Side-chain edits in a minibinder against a Pseudofrankia CATRA-associated small protein

The starting design is a 73-residue minibinder that lays two helices against the CATRA-Associated Small Protein domain-containing protein from Pseudofrankia. Structures and outcomes here are all computed: a prediction, not an assay, decides each verdict.

Target sequence: MGSSPVPADNREQALLTLSLARRWRLSAEQWDEVNKTLTELWKALRAGNPAAFAEAADDLLFFGPPREVTDVDGTVVEPAPGKIQERLNTLIHTLTDPSASLAPSDSRHPDRTKP

Starting binder: SLSEEEKRVLKEMLPVIFNAVKNGLGIYMDENGNIVVYDPELREYRVFKFEASEEVKRYGEWYIEVLLALRAQ

The predicted pose of the binder on its target:
């Protein structure tokens, strides 16, 4: 069964947050911070560090404020830029299929094999 | 934005919410920001107490709503 040292509850909670993030509308500066947080989440997952993973997942969730306030005047918000959208999708895939988390660069075969 | 203390409270509260919904338990937040969980098999309530600011309550209520909506699918 899944060999990830990150507990299943933590992975499921992060999956929820990643799925929500795909729909967020944030400023460009906020997306930059999200991007940094995604990097930390990925690093913690690869390292099998549950505490760091949980911390990064919480940090990510907090970018999506459940504010009743509509757009703050003067702040431009946008959907996730394409690069960040791709990172979200990759993390979702990895967490959904633990066997898919075997993308260490040491494989030396970054081939995008097709059928 | 959330203060550091508010984040600390949420880090304790959100897992309680997540696990309750995941396990099919009843859940709601009372007016003070405490999380009330109902086990329908045991017919028992449990209350998890938190020092919740208004922002913490708003986040917790949103989290409950999102999780319940996903469970209903």
């Amino acid at each position: 069964m899944g060999s990830s040292p990150v507990p299943a509850d933590n992975r499921e909670q992060a999956l929820l947050t990643l799925s929500l993030a795909r729909r967020w509308r944030l400023s460009a500066e906020q997306w930059d911070e999200v991007n940094k947080t995604l990097t930390e989440l990925w690093k913690a997952l690869r390292a099998g560090n549950p505490a760091a993973f949980a911390e990064a997942a919480d940090d990510l969730l907090f970018f999506g404020p459940p504010r009743e306030v509509t757009d703050v005047d003067g702040t431009v918000v946008e959907p996730a830029p394409g690069k960040i959208q791709e990172r979200l999708n990759t993390l979702i895939h990895t967490l959904t299929d633990p066997s898919a988390s075997l993308a260490p660069s040491d494989s030396r075969h970054p081939d995008r094999t097709k059928p | 934005s959330l203060s550091e203390e508010e984040k600390r409270v949420l880090k304790e509260m959100l897992p309680v919410i997540f696990n309750a919904v995941k396990n099919g338990l009843g859940i709601y937040m009372d007016e003070n920001g405490n999380i009330v969980v109902y086990d329908p098999e045991l017919r028992e309530y449990r209350v998890f107490k938190f020092e919740a600011s208004e922002e913490v309550k708003r986040y917790g209520e949103w989290y409950i709503e999102v999780l319940l909506a996903l469970r209903a699918q």

The binder's Leu2, Lys7, Leu10 and Lys11 gather around target Phe62. Along its first helix, Lys11 pairs with target Glu55, Leu14 meets target Leu61, Phe18 rests on target Glu12 and Gln13, and Lys22 pairs with target Asp9 and Glu12. From the second helix, Arg58, Tyr59, Trp62, Tyr63, Val66 and Leu67 cover a largely nonpolar surface that includes the target's Leu16, Leu20, Leu61, Phe62 and Pro66. Below, residues belong to the binder unless marked as the target's, and each design is made from and compared with the reference, the best design so far.

1. S1Y+K22T+Y59V. Ser1 only grazes target Arg67, Lys22 makes its salt bridges, and Tyr59 lies against target Phe62 and Pro66 while hydrogen bonding to the former's backbone. The design badly underperforms in silico. It has no reliable bound pose, but the short threonine and valine probably give up both the charge pairing and the ring's reach.

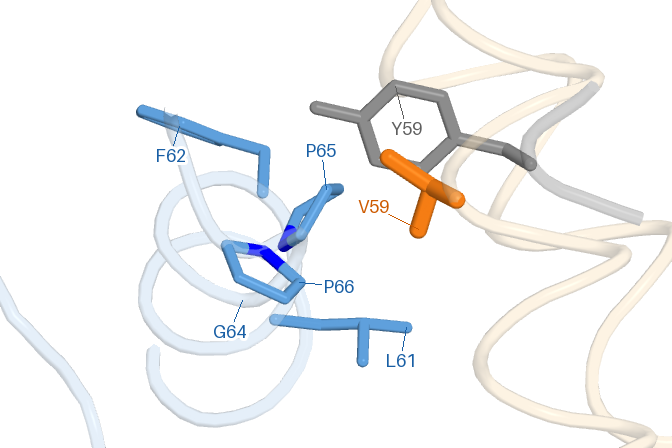
Y59V near target Phe62, Pro65 and Pro66, with the old side chain gray, the new one orange and target residues blue. Here and below, any dashes link polar atoms that lie close in one sampled model; the text goes by what most predictions agree on, which may be fewer bonds.

2. Y59K+L67H. Tyr59 holds the backbone of target Phe62, and Leu67 sits against target Leu16. The pair is predicted to diminish binding. The binder cannot be placed with confidence, though putting polar side chains against two nonpolar spots is a plausible cost.

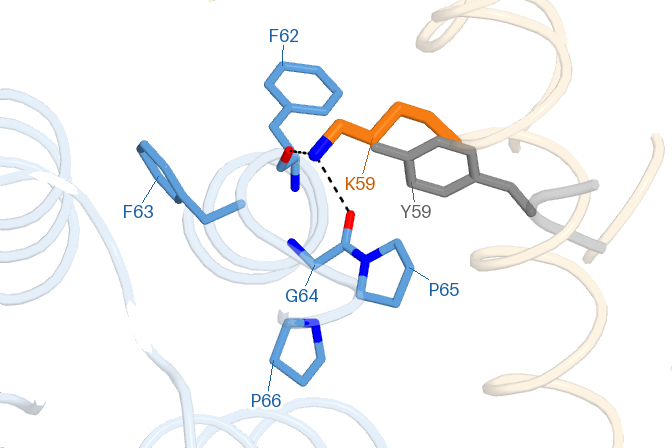
Y59K beside the target stretch from Phe62 to Pro66.

3. F18V+Y63F. Phe18 covers target Glu12 and Gln13, while Tyr63 hydrogen bonds to that glutamine and touches target Leu16 and Leu61. This is predicted to destabilize the complex severely. No dependable pose emerges. Losing a ring and a hydroxyl may loosen both helices around target Gln13 at once.

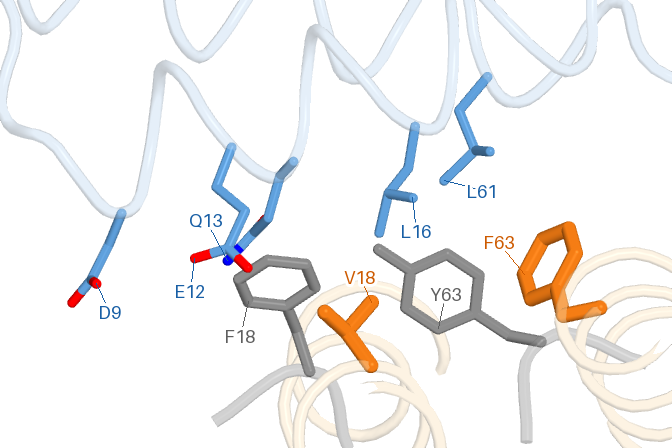
F18V and Y63F with target Glu12, Gln13, Leu16 and Leu61.

4. K11Y+W62F. Lys11 pairs with target Glu55 and runs along target Asp58 and Phe62; Trp62 spans target Leu20, Leu61 and Pro66. Predicted binding diminishes sharply, and the docking is uncertain. Presumably the missing charge beside an acidic patch, the smaller ring, or both are responsible.

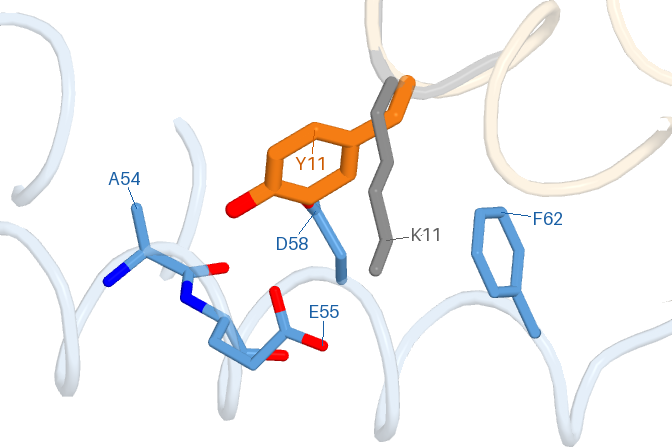
K11Y laid onto the earlier design's pose, near target Glu55, Asp58 and Phe62.

5. K11R+E61Q. Lys11 is the partner of target Glu55, whereas Glu61 has no lasting contact with the target. The design outperforms in silico and becomes the reference, with both edits kept. Arg11 forms salt bridges to target Asp58 and Asp59, and Gln61 stays off the interface. Arginine's broad guanidinium group suits neighboring carboxylates, which is the likelier explanation, although neither edit is tested alone.

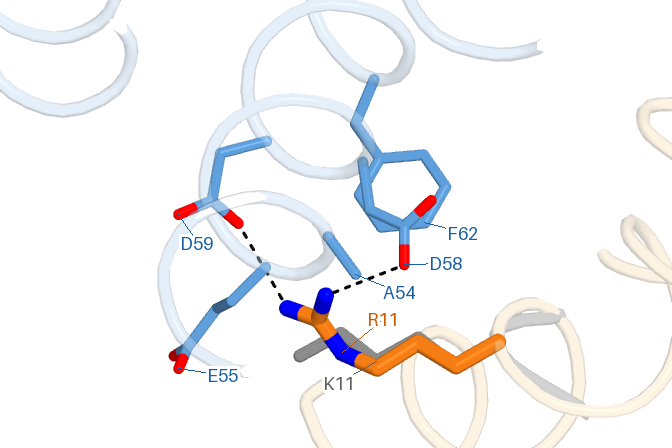
K11R among target Glu55, Asp58, Asp59 and Phe62.

6. L14F+L42K. In the reference, Leu14 only brushes target Gln13, Leu61 and Phe62, and the loop residue Leu42 makes no steady contact. These edits are predicted to boost binding greatly, and both carry forward. Phe14 presses against target Asp58, Leu61 and Phe62, suggesting that the ring fills space leucine leaves open; Lys42 remains uninvolved. Nearby, Arg11 gains a salt bridge to target Glu55, while Trp62 leaves target Leu20 and Pro66, and Tyr63 leaves target Leu16.

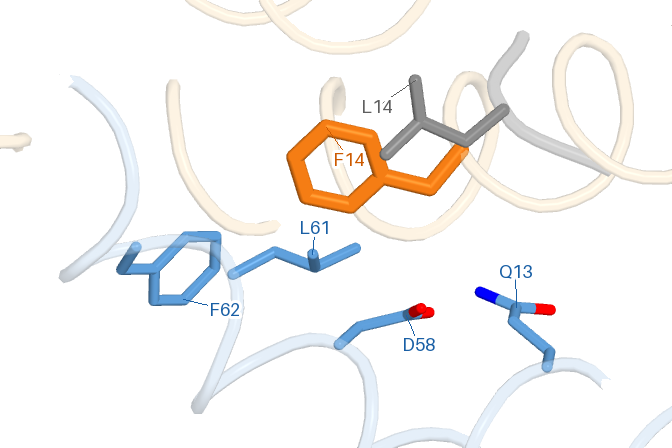
L14F with target Gln13, Asp58, Leu61 and Phe62.

7. L2R+N19D. Leu2 leans on target Phe62, and Asn19 just reaches target Asp9. The result underperforms the reference by a wide margin in silico. Arg2 trades nonpolar packing for a hydrogen bond to the backbone of target Phe62, and Asp19 brings a negative charge close to target Asp9. Repulsion and lost packing probably outweigh the contacts that Arg58 and Tyr59 pick up.

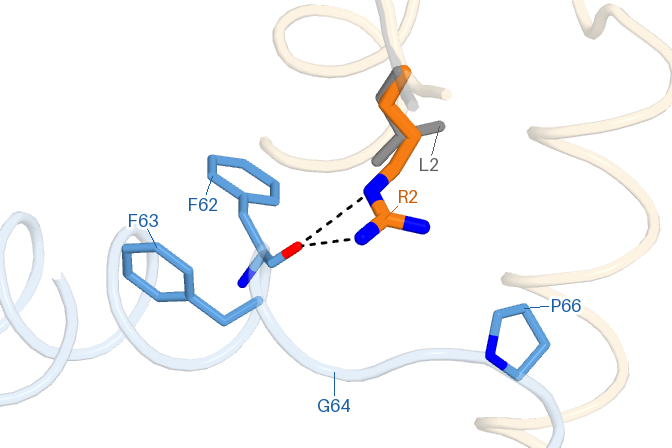
L2R near target Phe62, Phe63 and Gly64, with the old binder laid onto the new pose.

8. F14Y+Y59W. Phe14 contacts target Asp58, Leu61 and Phe62; Tyr59 now rests on target Phe62 and Pro65, keeping its backbone hydrogen bond. The combination is predicted to destabilize the complex strongly. Tyr14 loses touch with target Asp58, and Trp59 extends to target Pro66 and Val69 but lacks the hydrogen bond. Wider coverage apparently does not make up for those losses.

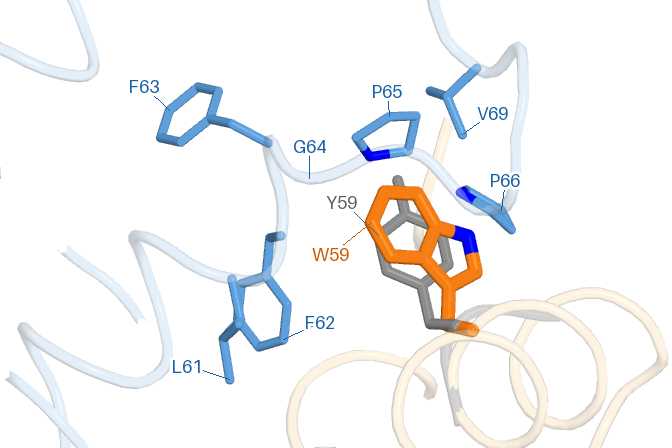
Y59W with target Phe62, Pro65, Pro66 and Val69.

9. Y59W+W62F+Y63H. Between them, these second-helix aromatics cover target Leu61, Phe62, Gly64 and Pro65. In silico the design underperforms heavily, with no trustworthy pose. All three replacements are still aromatic, so the particular ring shapes and polar groups seem to matter.

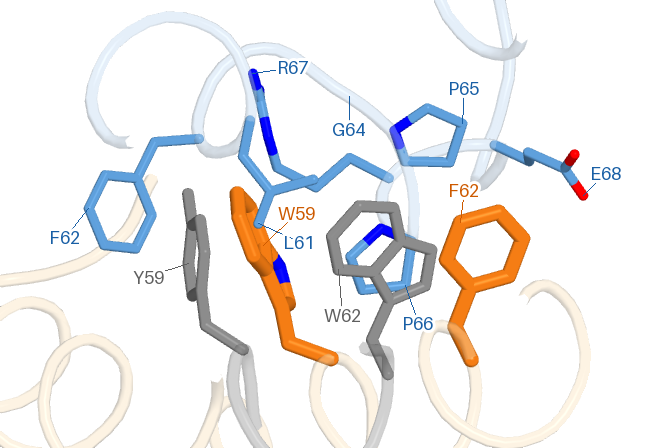
Y59W and W62F near target Leu61, Phe62, Gly64 and Pro65.

10. F14Y+K22Q. Phe14 sits against target Asp58, Leu61 and Phe62, and Lys22 bridges target Asp9 and Glu12. Binding is predicted to diminish. Tyr14 keeps the same neighbors this time, but Gln22 only skims target Glu12. The lost salt bridges are the visible suspect, though a hydroxyl in a fairly nonpolar site may add to the cost.

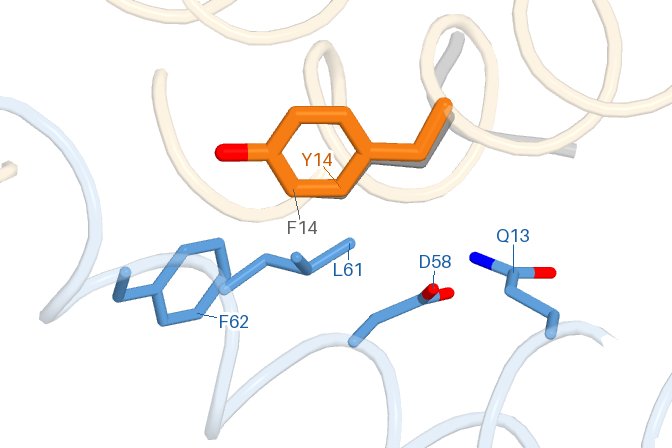
F14Y beside target Gln13, Asp58, Leu61 and Phe62.

11. F14L+L25E. Phe14, packed against target Asp58, Leu61 and Phe62, returns to leucine, and Leu25 lies in a loop without steady target contact. The complex is predicted to be greatly destabilized. Leu14 reaches only target Leu61, and Arg11 lets go of target Glu55. Since Glu25 also stays off the interface, this mirrors design 6 and supports the inference that the phenyl ring is important.

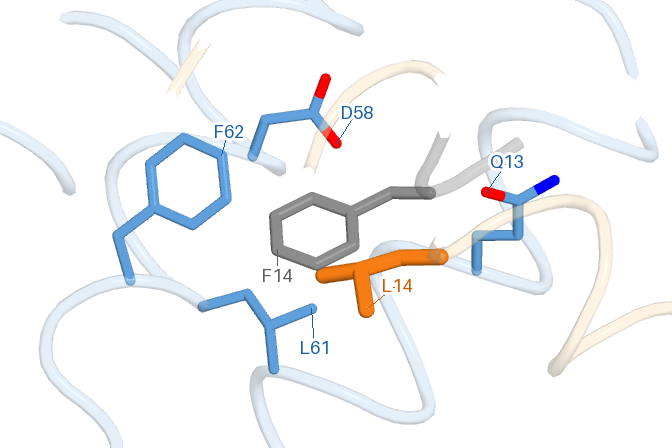
F14L with target Gln13, Asp58, Leu61 and Phe62.

12. L10I+F14E. Both original residues touch target Phe62, and Phe14 also meets target Asp58 and Leu61. This design falls far below the reference in silico. Its pose is unresolved, but glutamate would put a carboxylate beside a target aspartate and hydrophobic side chains, a poor match for either. Isoleucine's branching could contribute too.

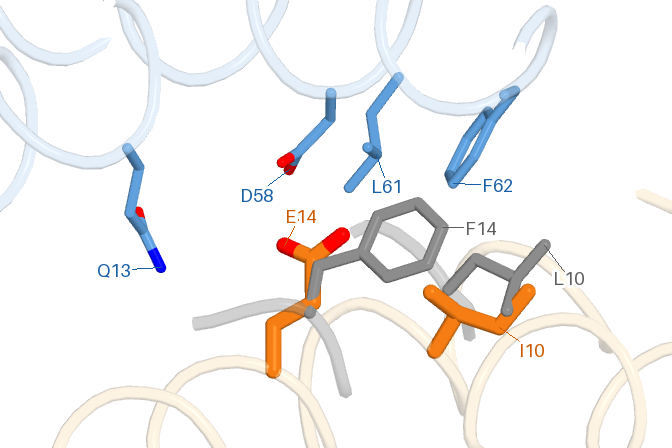
L10I and F14E near target Asp58, Leu61 and Phe62.

13. K7L+R58Q. Lys7 lies along target Phe62, and Arg58 makes only glancing contact with target Pro65. The edits are predicted to diminish binding drastically. There is no reliable pose to inspect, and the modest original contacts do not explain so large a drop.

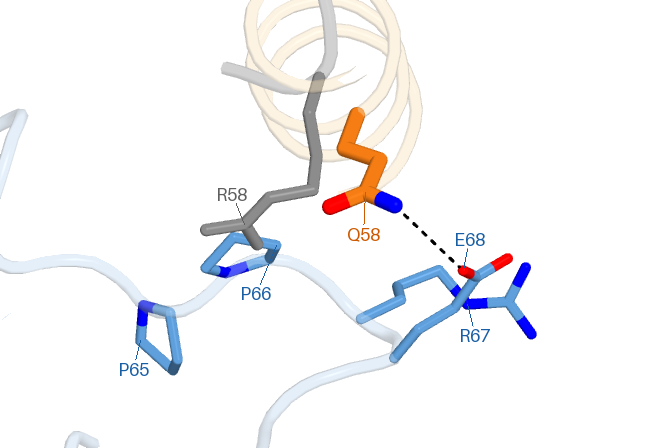
R58Q beside target Pro65, Pro66, Arg67 and Glu68.

14. R11K+F14L+F18Y. Arg11 pairs with target Glu55 and Asp59, Phe14 covers target Asp58, Leu61 and Phe62, and Phe18 lies on target Glu12, Gln13 and Leu16. Together the edits are predicted to destabilize the complex markedly. Lys11 keeps only the salt bridge to target Glu55, and Leu14 touches only target Leu61. Tyr18 adds a hydrogen bond to target Glu12, but any benefit is probably swamped by the two reversions.

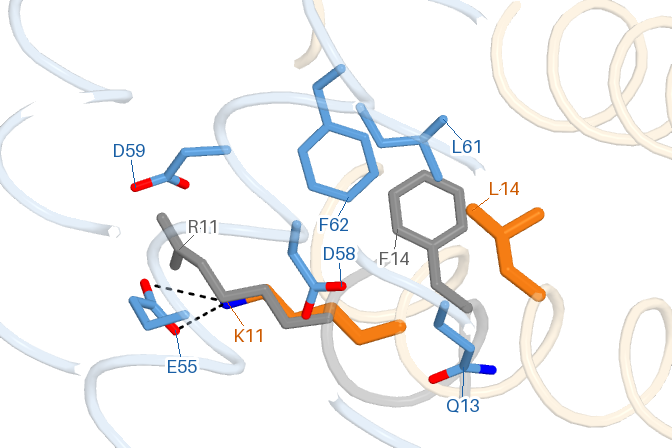
R11K and F14L with target Glu55, Asp58, Asp59, Leu61 and Phe62.

15. R58G+L67W. Arg58 is at the edge of target Pro65, and Leu67 rests on target Leu16. The design underperforms in silico. Gly58 makes no steady contact, while Trp67 turns to target Leu61, which Trp62 no longer touches. Despite new contacts from Tyr63, the bulky ring may disturb its neighbors, and glycine may weaken the helix.

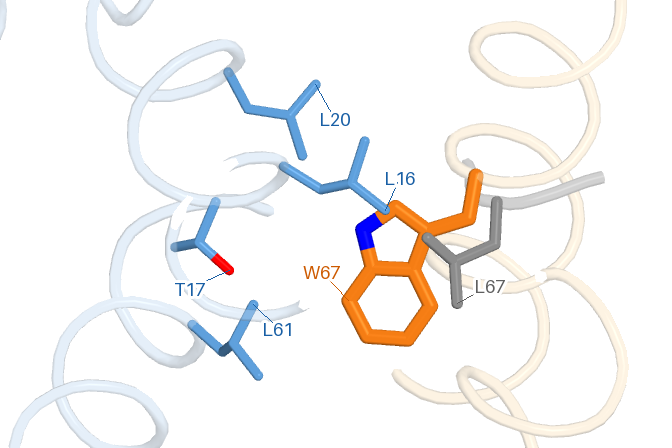
L67W among target Leu16, Thr17, Leu20 and Leu61.

16. P15N+F18W+L70I. Pro15 lightly touches target Gln13 and Asp58, Phe18 covers target Glu12, Gln13 and Leu16, and Leu70 meets that same leucine. The set is predicted to stabilize the complex and becomes the reference. Trp18 hydrogen bonds to target Asp9 and lies across target Asp9, Glu12 and Gln13, while Tyr63 regains its hydrogen bond to target Gln13. Ile70 stays on target Leu16, and Asn15 has no lasting contact. The indole's NH donor may help, as may removing a proline from a helix, but the contributions cannot be separated.

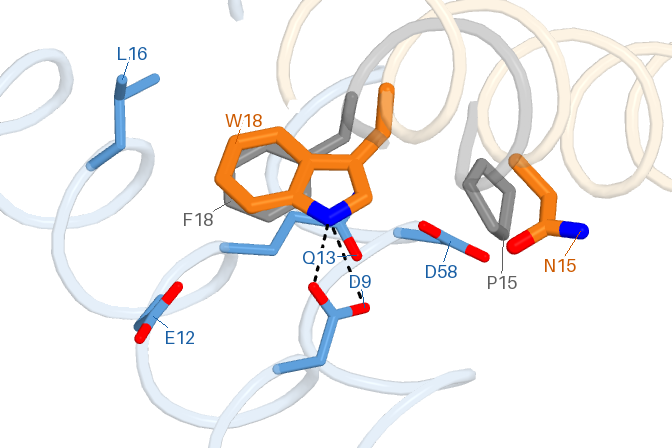
P15N and F18W with target Asp9, Glu12, Gln13 and Asp58.

17. R11Y+W62L. Arg11 pairs with target Asp59 and contacts target Glu55, Asp58 and Phe62; Trp62 covers target Leu61, Gly64, Pro65 and Pro66. Predicted binding diminishes steeply, and no convincing pose remains. As in design 4, the charge and the large ring go together, so either loss could be to blame.

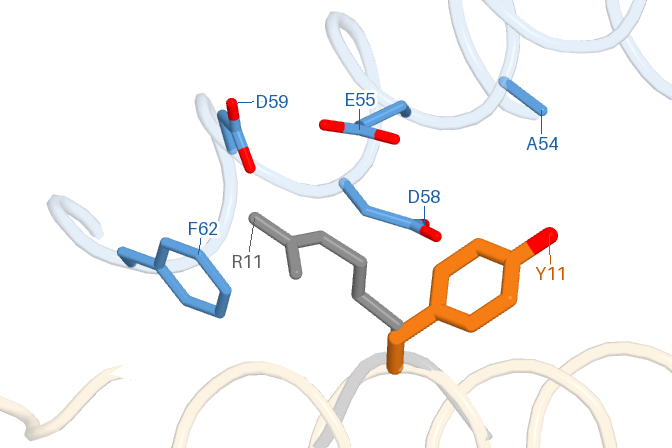
R11Y laid onto the earlier design's pose, near target Glu55, Asp58, Asp59 and Phe62.

The best overall is design 16, which carries K11R+L14F+P15N+F18W+L42K+E61Q+L70I. It far outperforms the start in silico, and its interface is modelled with confidence.

Final binder: SLSEEEKRVLREMFNVIWNAVKNGLGIYMDENGNIVVYDPEKREYRVFKFEASEEVKRYGQWYIEVLLAIRAQ

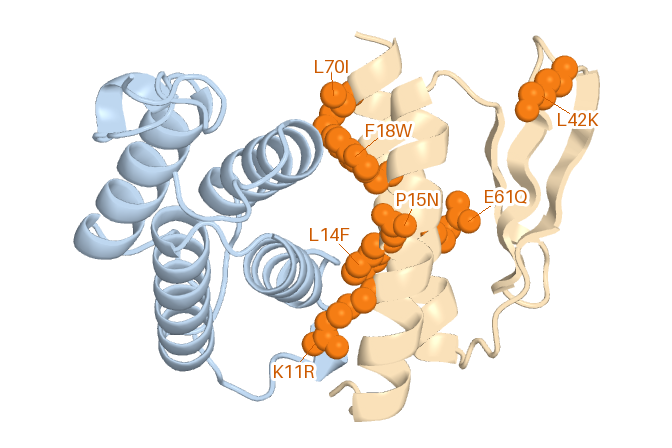
The final complex, with the target pale blue, the binder pale orange and side chains that differ from the start as orange spheres.

What does this target want? On the binder's first helix, the predictions favor positive charges facing two acidic patches, with aromatic rings between them. Arginine at 11 serves target Glu55, Asp58 and Asp59, and lysine at 22 serves the patch around target Asp9. Phenylalanine at 14, against target Leu61 and Phe62, has the most consistent support. Tryptophan at 18 offers both packing and a hydrogen bond, while Leu2, Lys7 and Leu10 complete the surround of target Phe62.

On the second helix, they favor keeping Tyr59 for its hydrogen bond to the backbone of target Phe62, Trp62 over target Leu61 and the nearby prolines, and Tyr63 for target Gln13. Aliphatic side chains at 66, 67 and 70 suit target Leu16 and Leu20.

The predictions disfavor designs that remove the charge at 11 or 22, place an acid at 14 or 19 beside the target's own acids, swap Phe14 for leucine or tyrosine, replace Tyr59, or shrink Trp62. Because every design changes several residues, each of these position-level preferences is an inference.